The target was immunity protein 7 of a polymorphic toxin system from Oryzihumus leptocrescens, possibly a single domain of it, and the binder was a nanobody. All structures were modeled rather than measured, so every effect on binding is a prediction.

Target sequence: MPAGGHPDPTAYRAVEGRLRAATDRGAVLDDPSDTELLGLLEDIDAGEGSCLIVERLDDRSGQTYVQVLRTEADPGWEVEHRAGSPERHFHTVVGDIESAHHLVAGWALDRPDWLGSVPWTRVEFNP

Starting nanobody: EVQLVESGGGLVQAGGSLRLSCVASGITLGFRALAWYRQPPGNERDWVATIIRSSTSYADSVKGRFTVSRDNAKNTLYLQMNSLEPEDTATYYCWDIRKNIWGQGTLVTVSS

The predicted pose of the binder on its target:
């Protein structure tokens, strides 16, 4: 496949919109669909793991991702997203799997309504 | 290169306590999703606990006895294990979920 000149290290690893979903039970899906993201959350809701992370791999710093933790606290789903740096890390809590899925899939598939659908709190990281 | 190094394992009597450490290098642990797993002798690795930032989840078998915490200044994840039982005997691993990076493990042996 021609690449317009010699390989650029960024181009050989560049992935437009490429996503990686991973769970704490060891599942890994590249470029997951809406339905696959729901399936991972359903596994977690059923007790097969507790967290899902979806990362945008084109940000090589690793600072662009969404993460979900199923907790026993009420409400039971913590969702966080990081928008490129530790200073842009946001947290919310939702009470059901449909809401968690809306946020995760909305973020992953770049939908227009997820960000404004819940109140986000900016989280400060202080080492 | 990213490394996770566990320590703090050893021999302990049933009912005793140990604190395991996982020191990271090459990454800042910060808000990263991390997990503890354990592998009993001759068995598969079992999930123990997960931490994301400050929120935690635990396997039913360890709830109330084990606590995960992190010290960001030391870039270290901890597993405090109390009321240890012989069934807790295992090699304990910390795991960076996103990078799929495991530590070398630290052996905990609980004698009855």
């Amino acid at each position: 496949m021609p690449a317009g000149g010699h390989p650029d290290p960024t181009a050989y690893r560049a992935v437009e919109g490429r996503l990686r979903a991973a769970t704490d039970r060891g599942a890994v899906l590249d470029d997951p669909s809406d339905t696959e993201l729901l399936g991972l959350l359903e596994d977690i809701d059923a007790g097969e793991g507790s967290c899902l992370i979806v990362e945008r791999l084109d940000d090589r710093s690793g600072q662009t991702y969404v993460q979900v933790l199923r907790t026993e606290a009420d409400p039971g789903w913590e969702v966080e997203h990081r928008a490129g740096s530790p200073e842009r890390h946001f947290h919310t809590v939702v009470g059901d799997i449909e809401s968690a899925h809306h946020l995760v899939a909305g973020w992953a598939l770049d939908r227009p309504d997820w960000l404004g659908s819940v109140p986000w709190t900016r989280v400060e990281f202080n080492p | 290169e990213v490394q996770l190094v566990e320590s703090g394992g050893g021999l302990v009597q049933a009912g005793g306590s140990l604190r395991l450490s996982c020191v990271a290098s090459g990454i800042t642990l910060g808000f990263r999703a991390l997990a503890w797993y354990r592998q009993p002798p001759g068995n598969e690795r079992d999930w123990v606990a997960t931490i994301i930032r400050s929120s935690t989840s635990y396997a039913d078998s360890v709830k109330g006895r084990f606590t995960v915490s992190r010290d960001n200044a030391k870039n270290t994840l901890y597993l405090q294990m109390n009321s240890l039982e012989p069934e807790d005997t295992a090699t304990y691993y910390c795991w960076d979920i996103r990078k799929n990076i495991w530590g070398q493990g630290t052996l905990v042996t609980v004698s009855s």

Residues are numbered sequentially along each chain, not by an antibody scheme. The target site lay on strands and adjoining loops, mixing nonpolar residues (C51, I53, L69, V123, F125) with acidic ones (D24, E55, E78, E80) and the basic R82. The starting nanobody met it with all three CDRs and part of its framework.

## Variant 1: S55I/I97K

S55I/I97K ranked far lower than the starting design and yielded no reliable pose. In CDR2, S55 had hydrogen-bonded to target E78, which an isoleucine side chain cannot do. In CDR3, I97 had rested against target A22, D24 and I53. Either replacement could have been responsible.

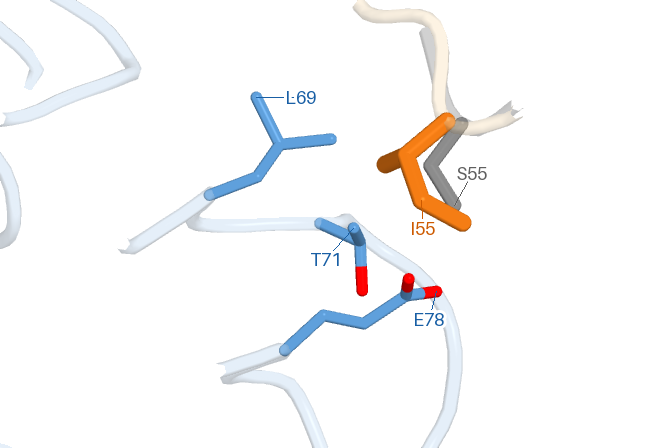
S55I overlaid on the earlier pose near target L69, T71 and E78, with the old side chain gray, the new one orange and target residues blue. Here and below, any dashes link polar atoms that lie close in one sampled model; the text follows the consensus of the predictions, so the two can differ.

## Variant 2: F31Q/I97L

The calculation strongly disfavored F31Q/I97L. In CDR1, F31 had lain against target H89, V123 and F125, whereas glutamine reached only F125. Leucine kept target D24 and I53 but exchanged A22 for T23. The effects of the two replacements could not be separated.

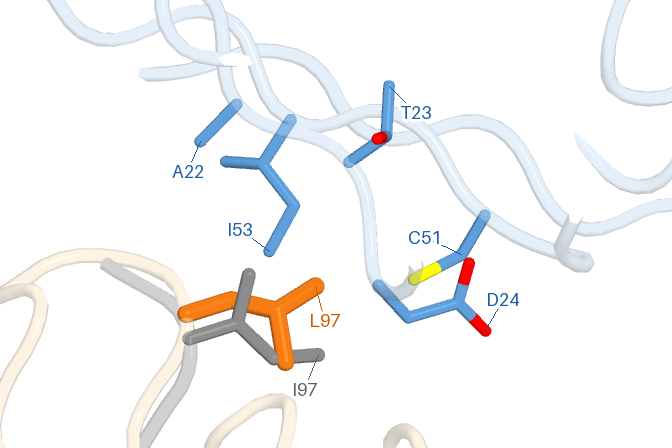
I97L beside target A22, T23, D24, C51 and I53.

## Variant 3: R98K

R98K ranked higher and became the best design so far. This CDR3 lysine retained arginine's salt bridge to target E55, hydrogen bond to the G62 backbone and contacts with I53 and Y65. It also packed against E55, while the backbone of binder F31 gained a hydrogen bond to target Q67. The smaller cation may have allowed a closer fit in this design.

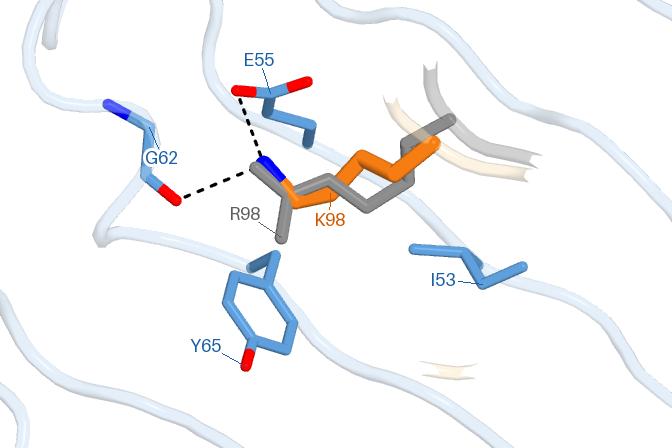
R98K beside target I53, E55, G62 and Y65.

## Variant 4: G30R/K98R

G30R/K98R was predicted to destabilize the complex. In CDR1, G30 had only grazed target F125, whereas arginine lay against it and hydrogen-bonded to the N126 backbone. Position 98 kept its partners, but binder F31 lost target Q67, H89 and V123.

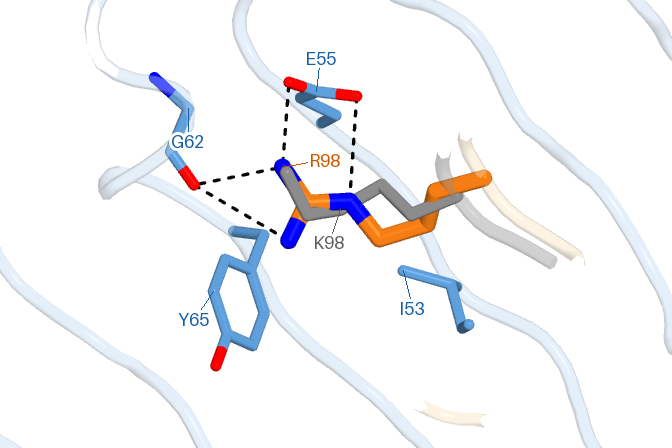
K98R beside target I53, E55, G62 and Y65.

## Variant 5: G30R

G30R alone ranked far below the best design so far. Arginine again met target F125, and binder F31 lost the same partners, suggesting that added bulk displaced its neighbor. The milder penalty in variant 4 hinted that lysine's advantage at 98 depended on context.

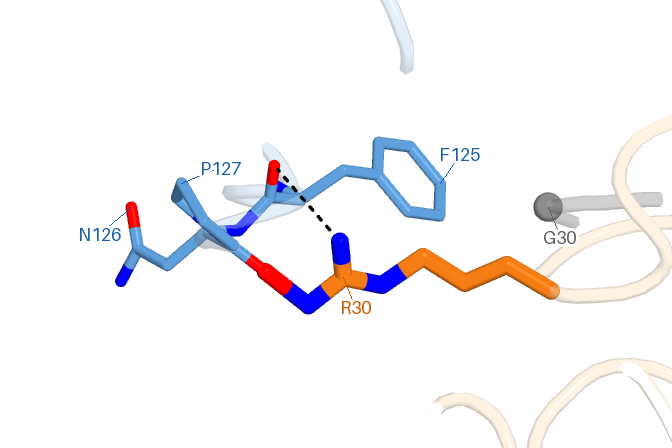
G30R beside target F125, N126 and P127.

## Variant 6: I97E

I97E was expected to hurt severely, and the complex could not be modeled with confidence. Isoleucine had sat against target D24 and I53. A carboxylate there would probably be repelled by the former and poorly solvated beside the latter.

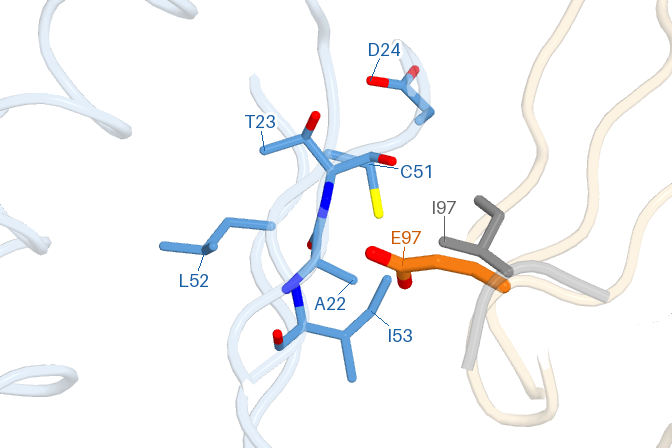
I97E overlaid on the earlier pose near target A22, T23, D24, C51, L52 and I53.

## Variant 7: F31P/T50N

F31P/T50N ranked much lower, with no dependable binding geometry. Proline removed the aromatic ring and backbone NH of F31, whose main chain had bonded to target Q67. Asparagine replaced a CDR2 threonine that had hydrogen-bonded to target D24 and touched C51. Either change might have disrupted the fit.

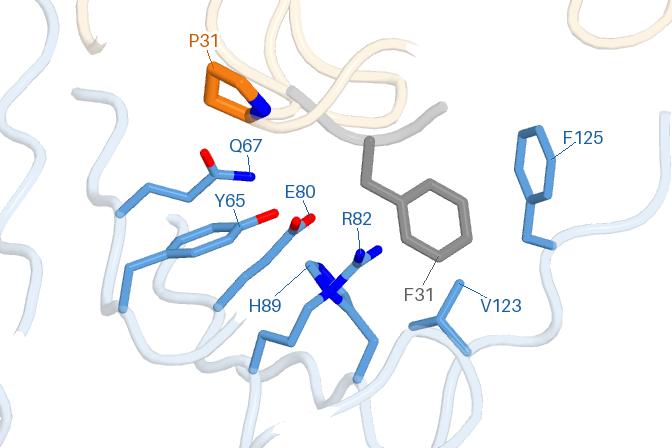
F31P overlaid on the earlier pose near target Q67, H89, V123 and F125.

## Variant 8: T50I/S55D

T50I/S55D was heavily disfavored by the calculation, and its placement was uncertain. Both replacements removed hydroxyls that had bonded to target carboxylates, D24 for binder T50 and E78 for binder S55. Neither isoleucine nor charged aspartate can donate such a bond through its side chain.

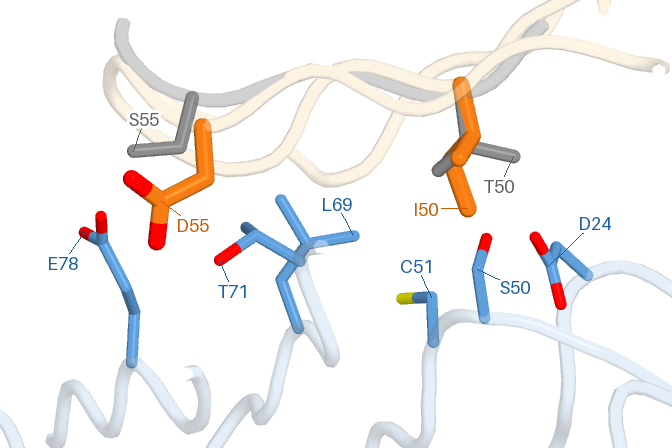
T50I/S55D overlaid on the earlier pose near target D24, C51, L69 and E78.

## Variant 9: T28I/R53G

T28I/R53G ranked far lower and produced no trustworthy pose. In CDR1, T28 had touched target F125. In CDR2, R53 had formed a salt bridge with target E80, hydrogen-bonded to H91 and leaned on V123. Glycine can supply none of these side-chain interactions, although its effect was not isolated.

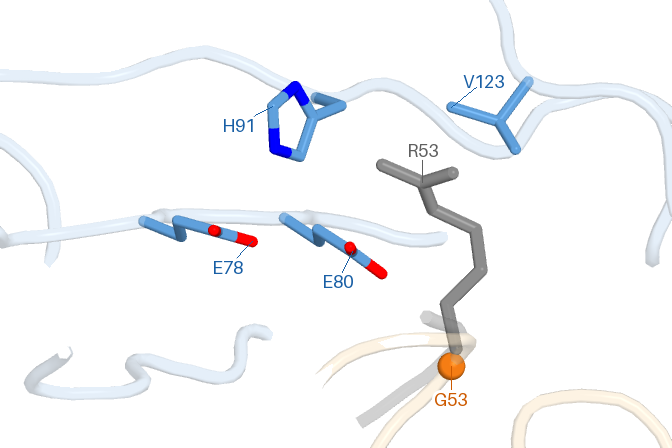
R53G beside target E78, E80, H91 and V123.

## Variant 10: R53N

R53N was predicted to destabilize the complex greatly. Asparagine hydrogen-bonded to target E80 but lost the salt bridge and the contacts with H91 and V123. The position apparently needed arginine's charge, reach or both.

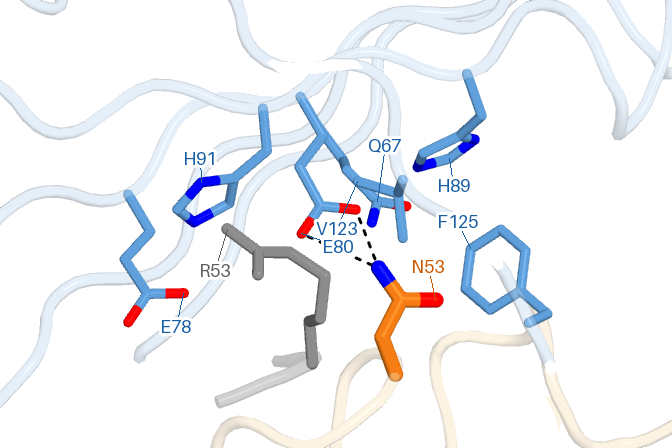
R53N near target E80, H91 and V123.

## Variant 11: I52T/T56M

The calculation disfavored the CDR2 pair I52T/T56M. Isoleucine had spanned target C51, Q67 and L69, but the smaller, more polar threonine kept only L69. Position 56 remained peripheral, and binder R53 lost its salt bridge to target E80. Poorer packing at 52 may have loosened the loop.

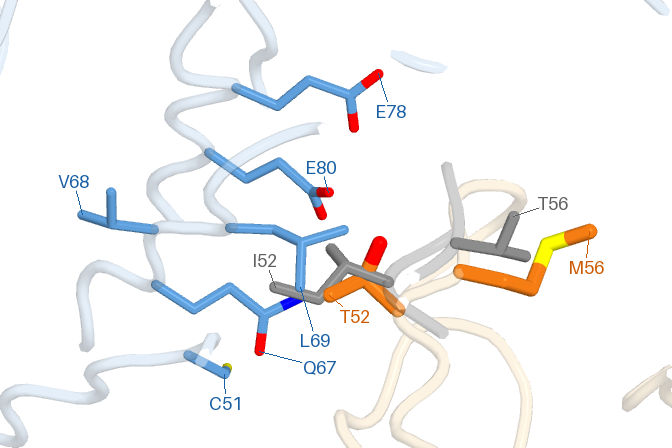
I52T/T56M with target C51, Q67, L69 and E80.

## Variant 12: F31N

F31N ranked about level with the best design so far and was not kept. Asparagine preserved the backbone hydrogen bond to target Q67 and the contact with H89 while giving up V123, E124 and F125. The aromatic ring therefore seemed dispensable.

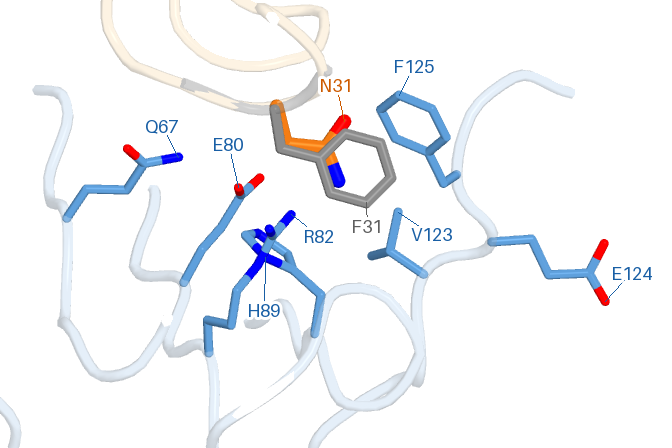
F31N near target Q67, H89, V123 and F125.

## Variant 13: S55P/I97L

S55P/I97L was expected to hurt substantially. Proline lost the hydrogen bond to target E78 and could have constrained CDR2. Leucine added contacts with target A22 and T23, while binder F31 lost target V123. Both variants containing I97L fared poorly, but neither tested it alone.

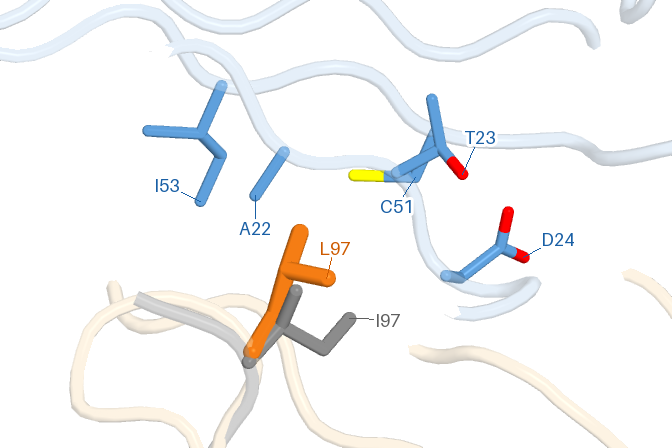
I97L beside target A22, T23, D24, C51 and I53.

## Variant 14: F31D/S55R

F31D/S55R was predicted to stabilize the complex, and both replacements were carried forward. Aspartate gave up most of phenylalanine's contacts but kept target F125 and formed a salt bridge with R82. Arginine lay along target L69 and turned serine's hydrogen bond to E78 into a salt bridge. Charge complementarity plausibly explained the gain, though neither replacement could be credited separately.

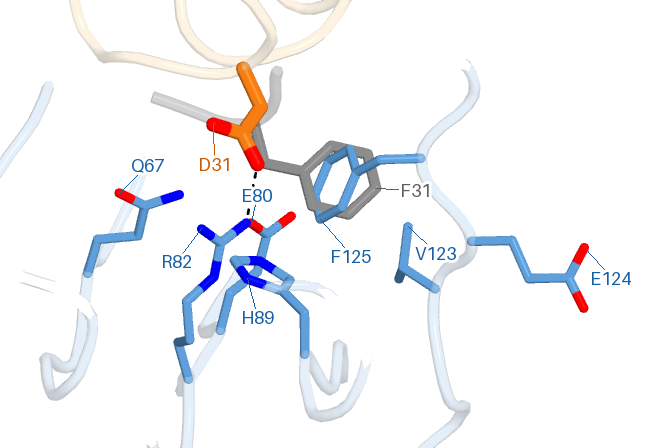
F31D near target R82, H89, V123 and F125.

## Variant 15: A33P/S57T

The calculation favored A33P/S57T, which became the best design so far. In CDR1, proline settled against target I53, which alanine had scarcely reached in the parent design. Threonine kept serine's hydrogen bond to target S50 and added packing there, while binder R53 regained target V123. Together, the slightly larger side chains may have filled small gaps.

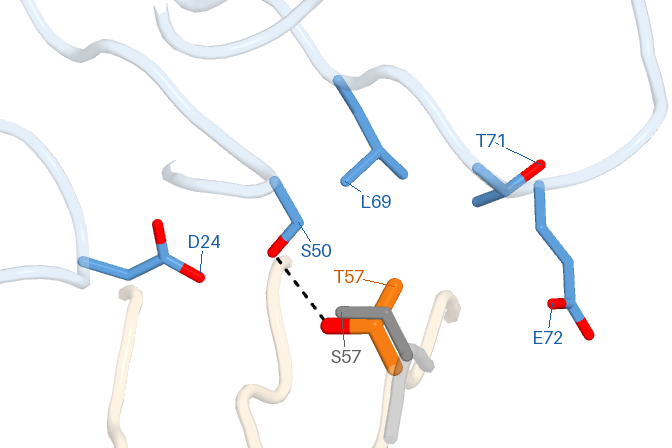
S57T near target D24, S50 and L69.

## Variant 16: G30M/R55K

G30M/R55K ranked lower. Lysine retained arginine's contact with target L69 and salt bridge to E78, and methionine packed against F125. The contacts did not explain the decline, although bulk at binder position 30 had been disfavored before.

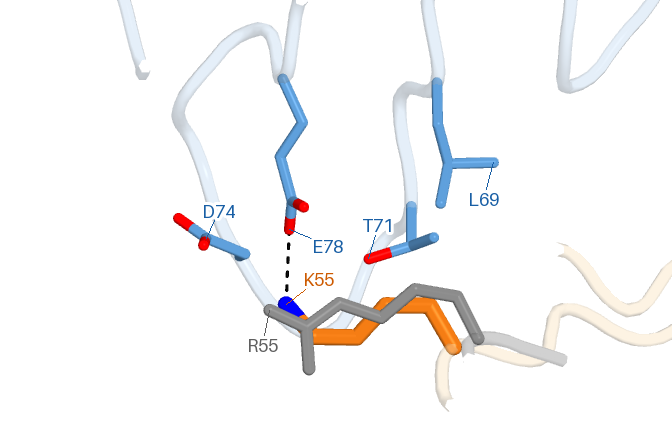
R55K beside target L69, T71, D74 and E78.

## Variant 17: R55E/K98R

R55E/K98R left the ranking essentially unchanged and was not adopted. The new glutamate still touched target L69 but faced E78 with a like charge. Arginine at 98 formed a salt bridge to target E55 that lysine had lacked in the parent model. The effects may have offset each other, or the bridge to E78 may have mattered little.

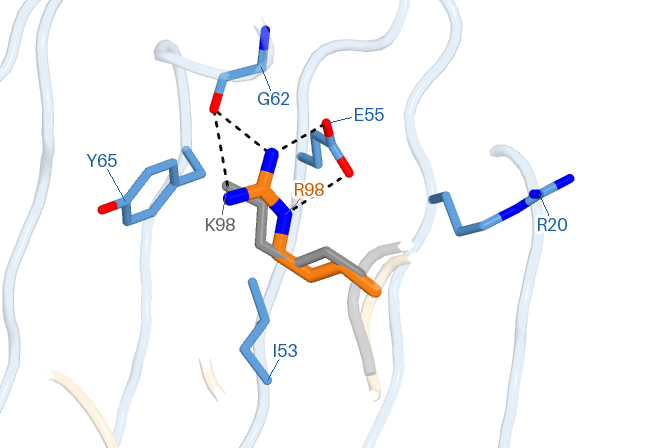
K98R near target I53, E55, G62 and Y65.

## Variant 18: D31E/R55Y

D31E/R55Y was predicted to be strongly destabilizing. The longer glutamate kept target F125 but missed R82, and tyrosine lay against L69 and T71 without pairing with E78. Binder T57 also lost target S50. These combined losses probably outweighed the added packing.

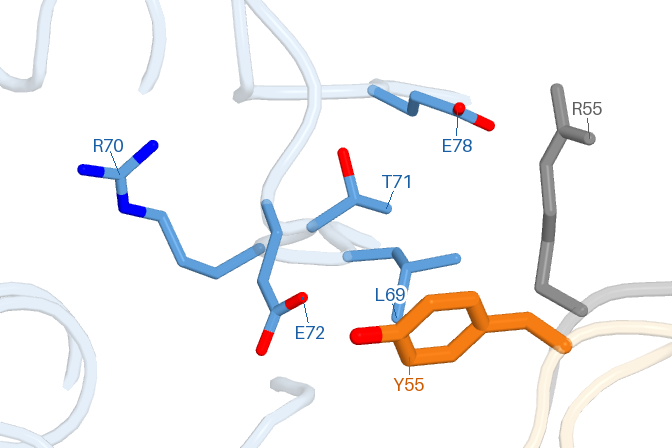
R55Y beside target L69, T71 and E78.

## What the predictions favor

The best design overall was variant 15, carrying F31D/A33P/S55R/S57T/R98K. It ranked far above the start and had a confidently modeled interface.

Final nanobody: EVQLVESGGGLVQAGGSLRLSCVASGITLGDRPLAWYRQPPGNERDWVATIIRSRTTYADSVKGRFTVSRDNAKNTLYLQMNSLEPEDTATYYCWDIKKNIWGQGTLVTVSS

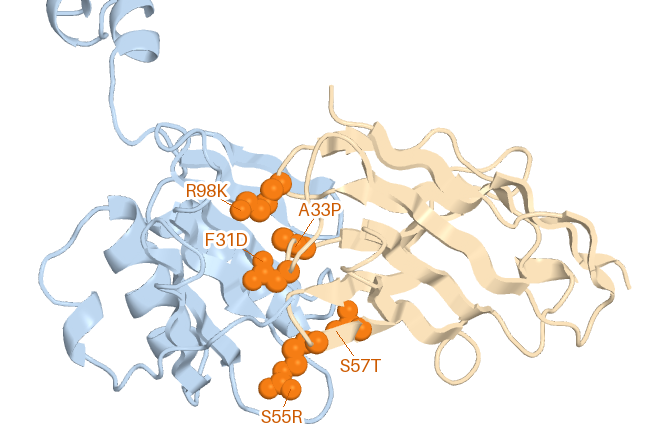
The final complex, with the target pale blue, the binder pale orange and side chains that differ from the start as orange spheres.

The predictions favor a binder with a long cation, R53, against target E80, and nonpolar I52 and I97 against the target's C51/L69 patch and the surface beside D24, respectively. They favor a basic residue at binder position 98 near target E55, with lysine preferred in one context. Binder T50, which bonded to target D24, appears worth keeping, although it was never replaced alone.

Binder D31 and R55, facing target R82 and E78, were favored as a pair, though position 31 also tolerated asparagine and a positive charge at 55 was not essential. Binder P33 and T57 were likewise favored together, as compact side chains against target I53 and S50. The calculations argue most directly against a large arginine in place of binder G30, a short neutral residue at 53 and an acid at 97.